# Substitutions in an antibody Fv against a nuclear transport factor 2 family protein

The target is a nuclear transport factor 2 family protein from Alphaproteobacteria.

Target sequence: MSNTDPLPALTTLLRNSLGDLLDPADSFPEMCAEDVVFEAPYAPAGSNFLKGRTAVADYLPVVREHYDIQELVETALYRTTDPEVVILEFETRNSTGRKTGLPYDQRYINVIRVRNGKIVDYRDYWNPVVALSAVGGTDGMPDAVKGRTA

Starting Fv, numbered sequentially along each chain: VH: QVQLQQSGPRLVRPSQTLSLTCAISGDSISKNGRSWSWIRQSPSRGLEWLGRTTFLFFWIDDYAVSVKSRITVNPDTSRNQFTLQLNSVTPEDTALYYCAREFSTGGRPLYAFDYWGQGTLVTVSS VL: QSALTQPASVSGSPGQSITISCTGTSSDIGKNNYVSWYQQHPDKAPKVLLYEVSKRPSGVSSRFSGSKSGNTASLTISGLQAEDQADYHCSSFVYGVGYVFGGGTKLTVL

Predicted structure:
């Protein structure tokens, strides 16, 4: 396992899709500004934000532990009228929940603001039912969203 | 400074549910990338990891195969605590139970336990 | 879940170096760098000494060192002191399995 890039599929995708908008970087956290704001608007529980490069860096190894993401494939890239903002659609290929072996067939939309070669805002839209299903969380699904009584 | 404070009954009858609580101060249970575990210790089996819950925009539970059919680890964000429920206990579940936090630094999980609760000796007997 | 094998006990005199072994399989030790070591005094919770085979958290004495060869991880304590008398546990994190522990080693300082 690489100790420098916990999610190589994302790094490869963003290098290829964003190209010259980004400074050279070896990982997604390195692509981010120190004060980046990462948001997952459809996250079903708890905080929807990661604030700062350090929080982003803490997040990715946990994703690797639970999801075996083999490939992320661009399906669309939209340059907006704001030259700092792009919208990227992409999806997983050949990916599974790591513990379960169940399919992880996720489709993403990311709204990304890049300033001076670094990502300053990253809005990460994904289907939470798909994410939960891959880790075996849909049996008794309310646990992920309801909390549990004592 | 991070502290884990355990509570719960010390005597449980066979076939009942063992329930323990771990209250956290100096950290947030619902911080992305945090994992919170239950570990038990007995003379015959030594230390044994039972399971954990991990916050990654939602809660992901991982349980040891030996207890998977009987265990639930529940986060409670409003009280900043997490609980262990172990159903259908037998005397073989008698052990000293610990809660623990998984250790991380520099944005990377270290896959070790840096803070532990004080331990709760739970006896399962008639 | 696989158990890691440790000697039941080891002993040494003050000032000596001792080594405690932790043997598993290729999947839990040989190909795996998520090995950690814990010290446990009587009636106390375990305390992490090493993580990732050989790395020390802040505040842990450099007298504690770790290594791995093949399917065996090792904890070495140099300059043995009376307060080192305790139980020592090894652990590994294995993707898809979780944490596995050794049976523990009682260290006696003579």
């Amino acid at each position: 396992m690489s100790n420098t890039d916990p999610l190589p599929a994302l790094t490869t995708l963003l290098r290829n899709s964003l190209g010259d908008l980004l400074d050279p970087a070896d990982s997604f956290p390195e692509m981010c500004a120190e004060d980046v704001v990462f948001e997952a608007p459809y996250a079903p529980a708890g905080s929807n934000f990661l604030k700062g490069r350090t929080a982003v860096a803490d997040y990715l190894p946990v994703v690797r532990e639970h999801y075996d993401i083999q490939e992320l494939v661009e399906t669309a890239l939209y340059r907006t009228t704001d030259p700092e903002v792009v919208i990227l659609e992409f999806e997983t290929r050949n990916s599974t929940g790591r513990k379960t072996g169940l399919p992880y067939d996720q489709r993403y939309i990311n709204v990304i603001r890049v300033r001076n070669g670094k990502i300053v805002d990253y809005r990460d839209y994904w289907n939470p039912v798909v994410a939960l299903s891959a880790v075996g969380g849909t049996d008794g699904m309310p646990d992920a969203v309801k909390g549990r009584t004592a | 400074q991070v502290q884990l404070q355990q509570s719960g009954p010390r005597l449980v009858r066979p076939s009942q549910t063992l329930s323990l609580t771990c209250a956290i101060s100096g950290d947030s249970i619902s911080k992305n990338g945090r994992s919170w575990s239950w570990i038990r210790q007995s003379p015959s089996r030594g230390l044994e990891w039972l399971g954990r819950t991990t916050f990654l925009f939602f809660w992901i539970d991982d349980y040891a195969v030996s207890v998977k059919s009987r265990i639930t680890v529940n986060p409670d964000t409003s009280r900043n605590q997490f609980t262990l429920q172990l159903n259908s206990v037998t005397p073989e579940d008698t052990a000293l139970y610990y809660c623990a936090r998984e250790f991380s630094t520099g944005g990377r999980p270290l896959y070790a336990f840096d803070y532990w609760g004080q331990g709760t000796l739970v006896t399962v007997s008639s | 879940q696989s158990a890691l094998t440790q000697p039941a006990s080891v002993s040494g005199s003050p000032g000596q170096s001792i080594t405690i072994s932790c043997t598993g399989t290729s999947s839990d030790i040989g190909k795996n760098n998520y090995v950690s070591w814990y010290q446990q005094h009587p009636d106390k919770a375990p305390k992490v000494l090493l993580y990732e085979v050989s790395k020390r958290p802040s505040g842990v004495s450099s007298r504690f060192s770790g290594s791995k060869s093949g399917n065996t991880a090792s904890l070495t304590i140099s300059g043995l002191q009376a307060e080192d008398q305790a139980d020592y546990h090894c652990s590994s994190f294995v993707y898809g399995v979780g944490y596995v522990f050794g049976g523990g080693t009682k260290l006696t300082v003579l």

All structures and outcomes here are computed predictions, and none has been tested at the bench.

## CDR-H3 and target Glu65

The first candidate, VH E102R, is predicted to gain a great deal of affinity for the target. VH Glu102, in CDR-H3, has no steady contact with the target, whereas the arginine forms a salt bridge with target Glu65. Elsewhere, a backbone hydrogen bond to target Lys99 shifts from VH Tyr63 to VH Asp61.

The charge reversal probably helps twice, by removing a negative charge near an acidic target residue and by supplying a positive one with enough reach to pair with it. This candidate becomes the working design.

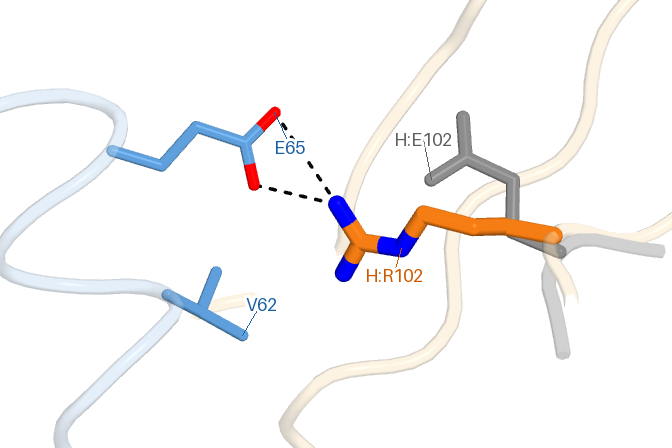
VH E102R beside target Val62 and Glu65, with the old side chain in gray, the new one in orange and target residues in blue. Throughout, dashed lines are the polar contacts of just the one model drawn; the description keeps to bonds found in a majority of the models.

## Aromatic contacts in CDR-H2 and CDR-H3

With VH F58L in place, binding is expected to stay level with the working design. VH Phe58, in CDR-H2, lies against target Pro44, Tyr67, Trp126, Ala131 and Leu132, and leucine retains Pro44, Trp126 and Leu132. The backbone hydrogen bond between VH Phe57 and target Ala45 drops out, while VH Thr54 settles against target His66 and VH Asp62 against target Lys99. A smaller hydrophobic side chain seems adequate on this patch, perhaps helped by those adjustments. VH Phe58 stays.

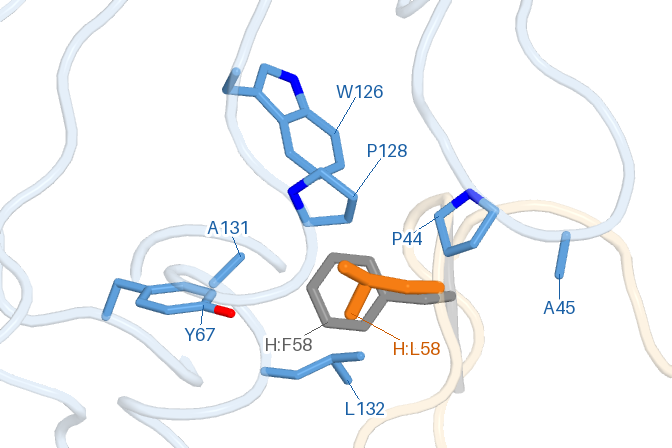
VH F58L with target Pro44, Tyr67, Trp126, Ala131, Leu132 and their neighbors.

Bottom line on VH Y111F: predicted binding is about the same. This CDR-H3 tyrosine rests against target Glu65, and so does phenylalanine, which suggests that the ring makes the contact without needing its hydroxyl. VL Phe93 loses its own contact with target Glu65 at no evident cost. The working design keeps the tyrosine.

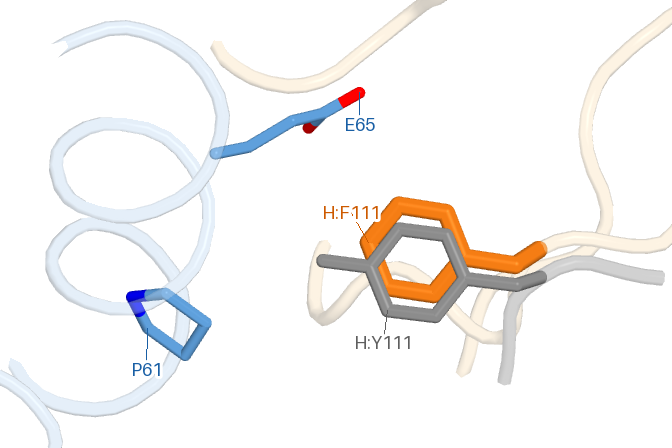
VH Y111F next to target Pro61 and Glu65.

## The periphery: CDR-L1 and VH position 106

The VL N33D variant is predicted to keep roughly the affinity of the working design. Neither asparagine nor aspartate at this CDR-L1 position makes a lasting contact with the target, so the added charge probably sits too far away to matter. The substitution is not carried forward.

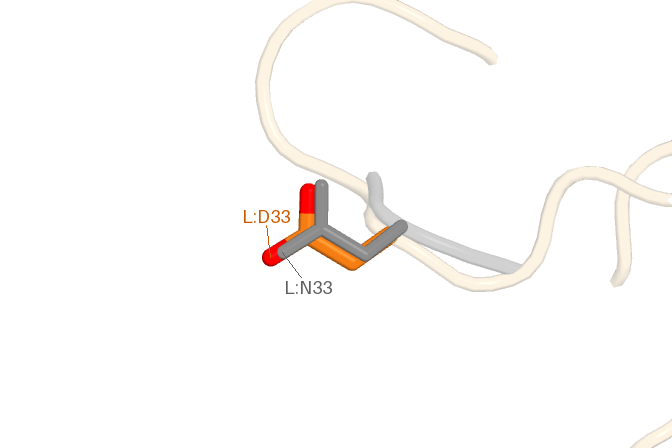
VL N33D, with no target residue close enough to be drawn.

Once VH G106P is introduced, binding is expected to increase. VH Gly106, in CDR-H3, only grazes target Asp58, and proline only grazes target Thr54 and Asp58, so the contacts do little to explain the gain.

One plausible reason lies in the backbone. Glycine can adopt many conformations and proline few, so proline may hold the loop nearer its bound shape and reduce the cost of ordering it. The working design now carries VH E102R+G106P.

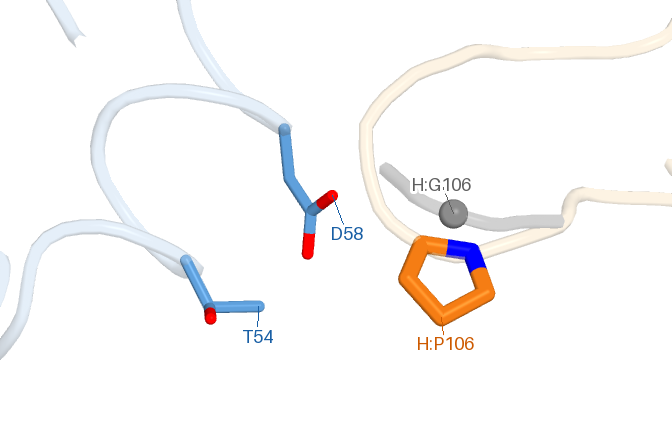
VH G106P near target Thr54 and Asp58.

## The pocket around VH Phe57

Bottom line on VH F57I: much poorer predicted binding. VH Phe57, in CDR-H2, nestles among target Phe38, Ala40, Ala43, Ser47, Asn48, Leu50, Tyr59 and Trp126, and its backbone hydrogen-bonds to that of target Ala45. Isoleucine reaches only Ala40, Ala43, Asn48 and Tyr59, and the hydrogen bond is gone.

The neighbors suffer too, as VH Phe55 loses target Ala45 and VH Phe58 loses target Ala131. A short, branched side chain apparently cannot fill a pocket whose aromatic lining suits a flat ring. VH Phe57 is retained.

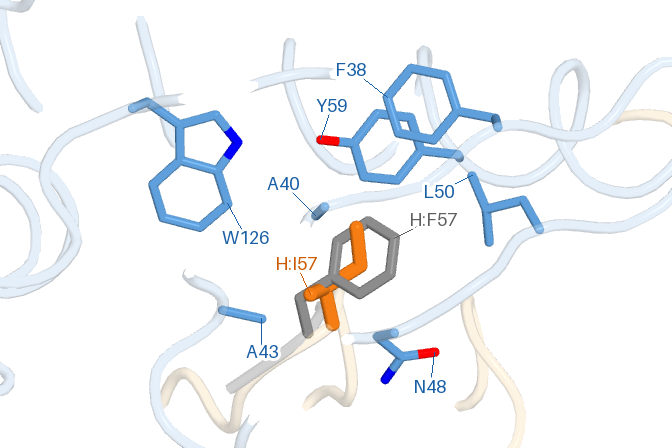
VH F57I among target Phe38, Ala40, Ala43, Asn48, Leu50, Tyr59 and Trp126.

## CDR-L1 and the CDR-H3 loop

Tried again on the proline-containing working design, VL N33D is predicted to leave affinity about where it is. The position still has no stable partner on the target. Hydrogen bonds from VH Tyr111 to target Glu65 and from VL Tyr95 to target Arg64 disappear in this model, which suggests that neither contributes much. VL Asn33 stays.

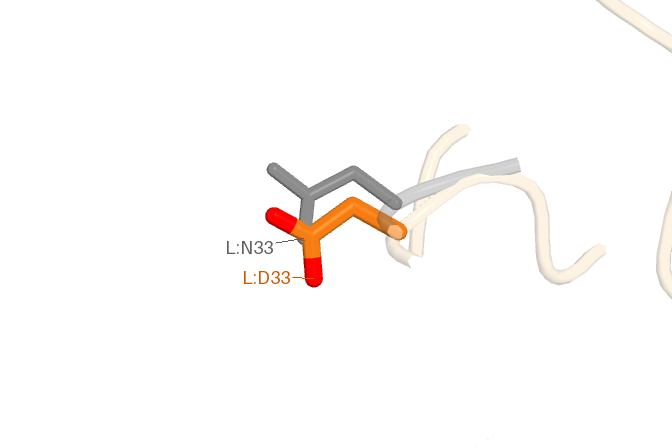
VL N33D, shown without target residues because none lies close enough.

When VH Y111F is revisited, binding is expected to remain level with the working design. VH Tyr111 now hydrogen-bonds to target Glu65 as well as leaning on it, and phenylalanine keeps only the packing. VL Phe93 also loses touch with target Glu65, and VL Tyr95 loses its hydrogen bond to target Arg64. A hydrogen bond can be worth little when water could satisfy the same groups, and that may be the case here. The substitution is not adopted.

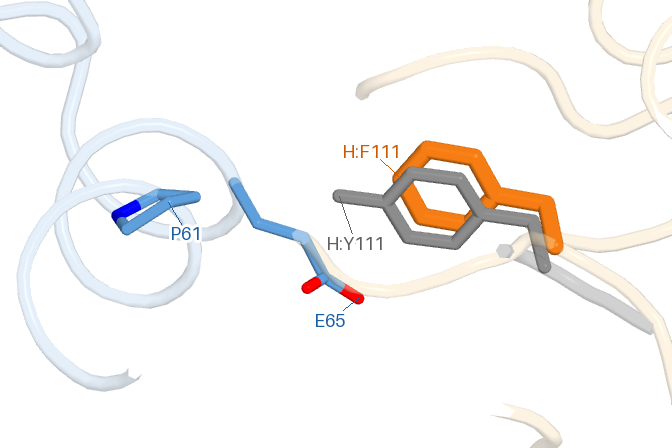
VH Y111F with target Pro61 and Glu65.

Bottom line on VH P106E: weaker binding is predicted. Proline brushes target Thr54 and Asp58, while glutamate brushes only Asp58. Such faint contacts explain little, but giving up proline's backbone restraint would fit its earlier advantage over glycine. Placing a carboxylate near target Asp58 may add some repulsion. The working design keeps VH Pro106.

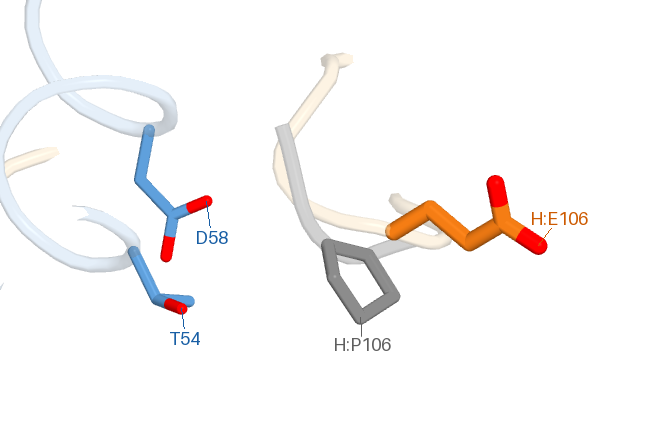
VH P106E near target Thr54 and Asp58.

## Heavy-chain contacts along the target helix and in the pocket

The VH R52Y variant is predicted to lose much of its affinity for the target. VH Arg52, in CDR-H2, forms a salt bridge with target Glu65. Tyrosine instead hydrogen-bonds to target Glu65 and His66 and lies against His66. VH Thr54 and VH Asp62 pick up packing with target His66 and Lys99 respectively, and VH Tyr111 loses its hydrogen bond to target Glu65.

New contacts do not guarantee a better interface. The likely reading is that neutral hydrogen bonds cannot replace a positive charge beside this carboxylate, so VH Arg52 stays.

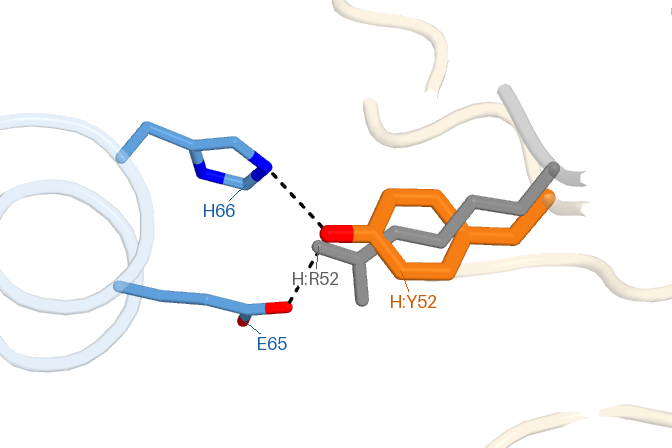
VH R52Y beside target Glu65 and His66.

With VH F57V, binding is expected to fall sharply relative to the working design. Valine touches target Ala43, Asn48, Tyr59 and Trp126, but gives up Phe38, Ala40, Ser47 and Leu50, along with the backbone hydrogen bond to Ala45. As with isoleucine, VH Phe55 parts from target Ala45 and VH Phe58 from target Ala131. Valine is smaller still and presumably leaves the pocket underfilled. The candidate is dropped.

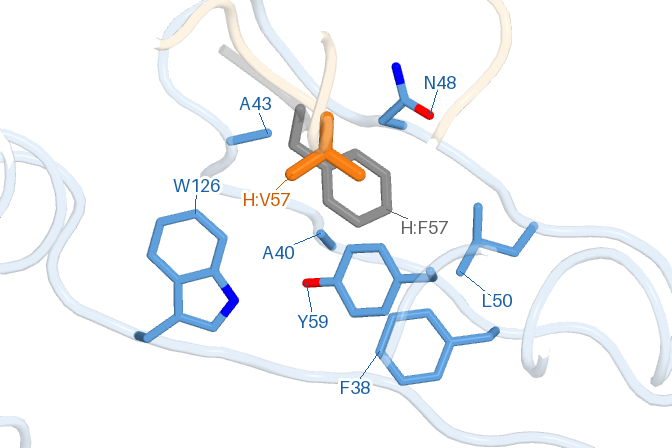
VH F57V among target Phe38, Ala40, Ala43, Asn48, Leu50, Tyr59 and Trp126.

Bottom line on VH G107K: poorer modelled binding. VH Gly107, in CDR-H3, makes a backbone hydrogen bond to target Asp58. Lysine loses that bond and merely skims target Ala57, and the hydrogen bond from VH Tyr111 to target Glu65 also goes. You might expect lysine to pair with the nearby aspartate, but no salt bridge appears. Glycine probably allows a close approach or a backbone shape that a long side chain disrupts, and it is kept.

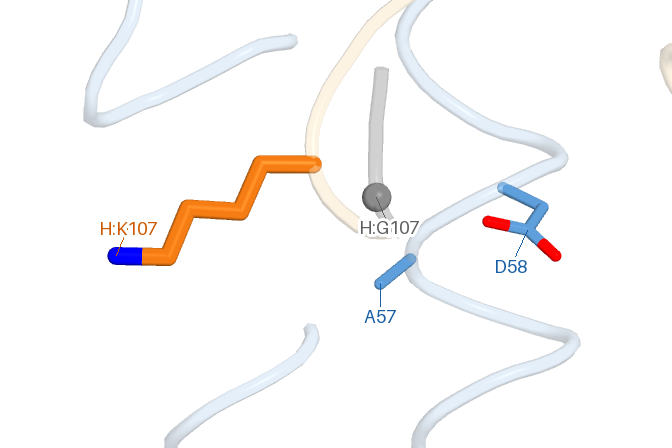
VH G107K near target Ala57 and Asp58.

The VH F57L variant is predicted to suffer a large loss of affinity. Of the phenylalanine's partners, leucine holds on to only target Ala43, Leu50 and Tyr59. The backbone hydrogen bond to target Ala45 is lost again, as is the contact between VH Phe58 and target Ala131.

Unlike isoleucine and valine, leucine does not branch at the beta carbon, so beta branching cannot be the common problem. The size and flat shape of the ring are the more likely requirement. VH Phe57 remains.

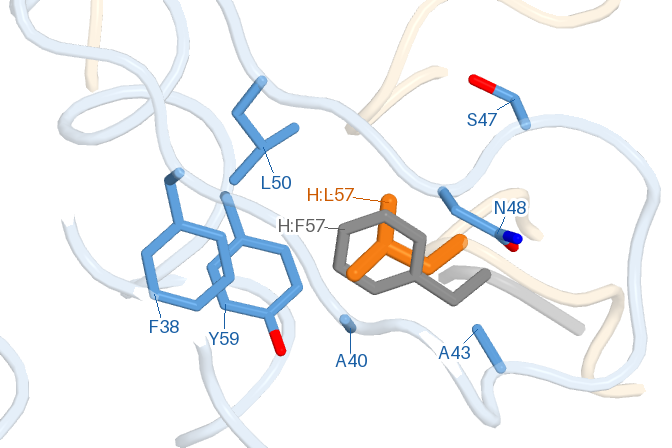
VH F57L among target Phe38, Ala40, Ala43, Ser47, Asn48, Leu50 and Tyr59.

Once VH R102V is made, binding is expected to decrease. The arginine's salt bridge with target Glu65 vanishes, and valine finds no consistent contact. Hydrogen bonds are also lost from VH Gly107 to target Asp58, from VH Tyr111 to target Glu65 and from VL Tyr95 to target Arg64. Since a neutral residue falls short, the benefit of arginine appears to go beyond removing the original glutamate. The working design keeps VH Arg102.

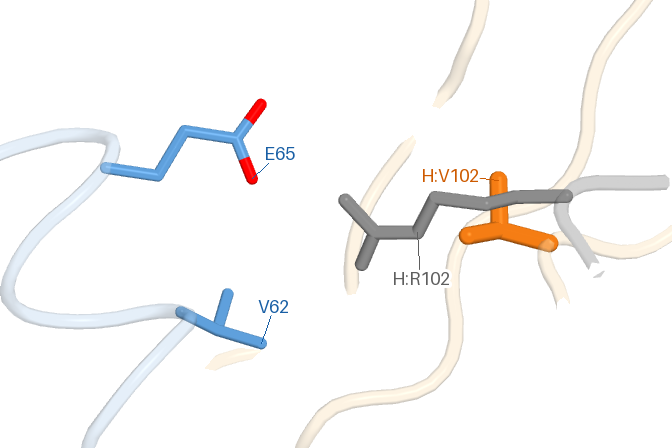
VH R102V beside target Val62 and Glu65.

Bottom line on VH L56I: predicted binding is essentially unaffected. Leucine and isoleucine at this CDR-H2 position both sit against target Tyr59, Val62 and Val63. This hydrophobic face of the helix seems to accept either shape, in contrast to the pocket that holds the next residue in the loop. VH Leu56 stays.

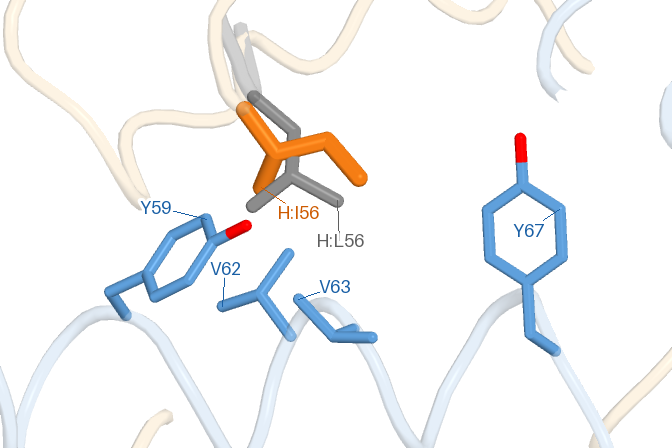
VH L56I with target Tyr59, Val62, Val63 and Tyr67.

## The interface as a whole

The best design overall is VH E102R+G106P, with VL unchanged. It is predicted to bind far better than the starting Fv, and its interface is modelled with confidence.

Final sequence: VH: QVQLQQSGPRLVRPSQTLSLTCAISGDSISKNGRSWSWIRQSPSRGLEWLGRTTFLFFWIDDYAVSVKSRITVNPDTSRNQFTLQLNSVTPEDTALYYCARRFSTPGRPLYAFDYWGQGTLVTVSS VL: QSALTQPASVSGSPGQSITISCTGTSSDIGKNNYVSWYQQHPDKAPKVLLYEVSKRPSGVSSRFSGSKSGNTASLTISGLQAEDQADYHCSSFVYGVGYVFGGGTKLTVL

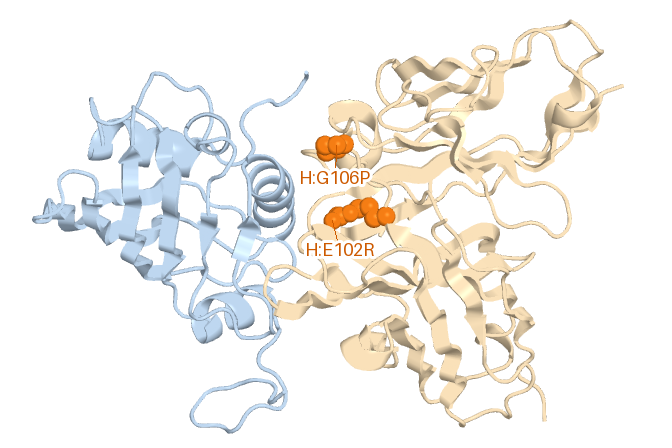
The final complex, with the target in pale blue, the binder in pale orange and the side chains of VH E102R+G106P as orange spheres.

The predictions favor a hydrophobic anchor in CDR-H2, with VH Phe57 filling the pocket lined by target Phe38, Leu50, Tyr59 and Trp126. Its neighbors are more forgiving, since leucine or isoleucine serves at VH 56 and phenylalanine or leucine at VH 58. They also favor positive charge at target Glu65, supplied by arginines at both VH 52 and VH 102. Near target Asp58, the preference is for proline at VH 106 followed by glycine at VH 107, probably for the backbone shape they allow.

The changes to avoid, on these predictions, are smaller aliphatic residues at VH 57, loss of either arginine, glutamate at VH 106 and lysine at VH 107. The hydroxyl of VH Tyr111 and the choice of asparagine or aspartate at VL 33 make little computed difference.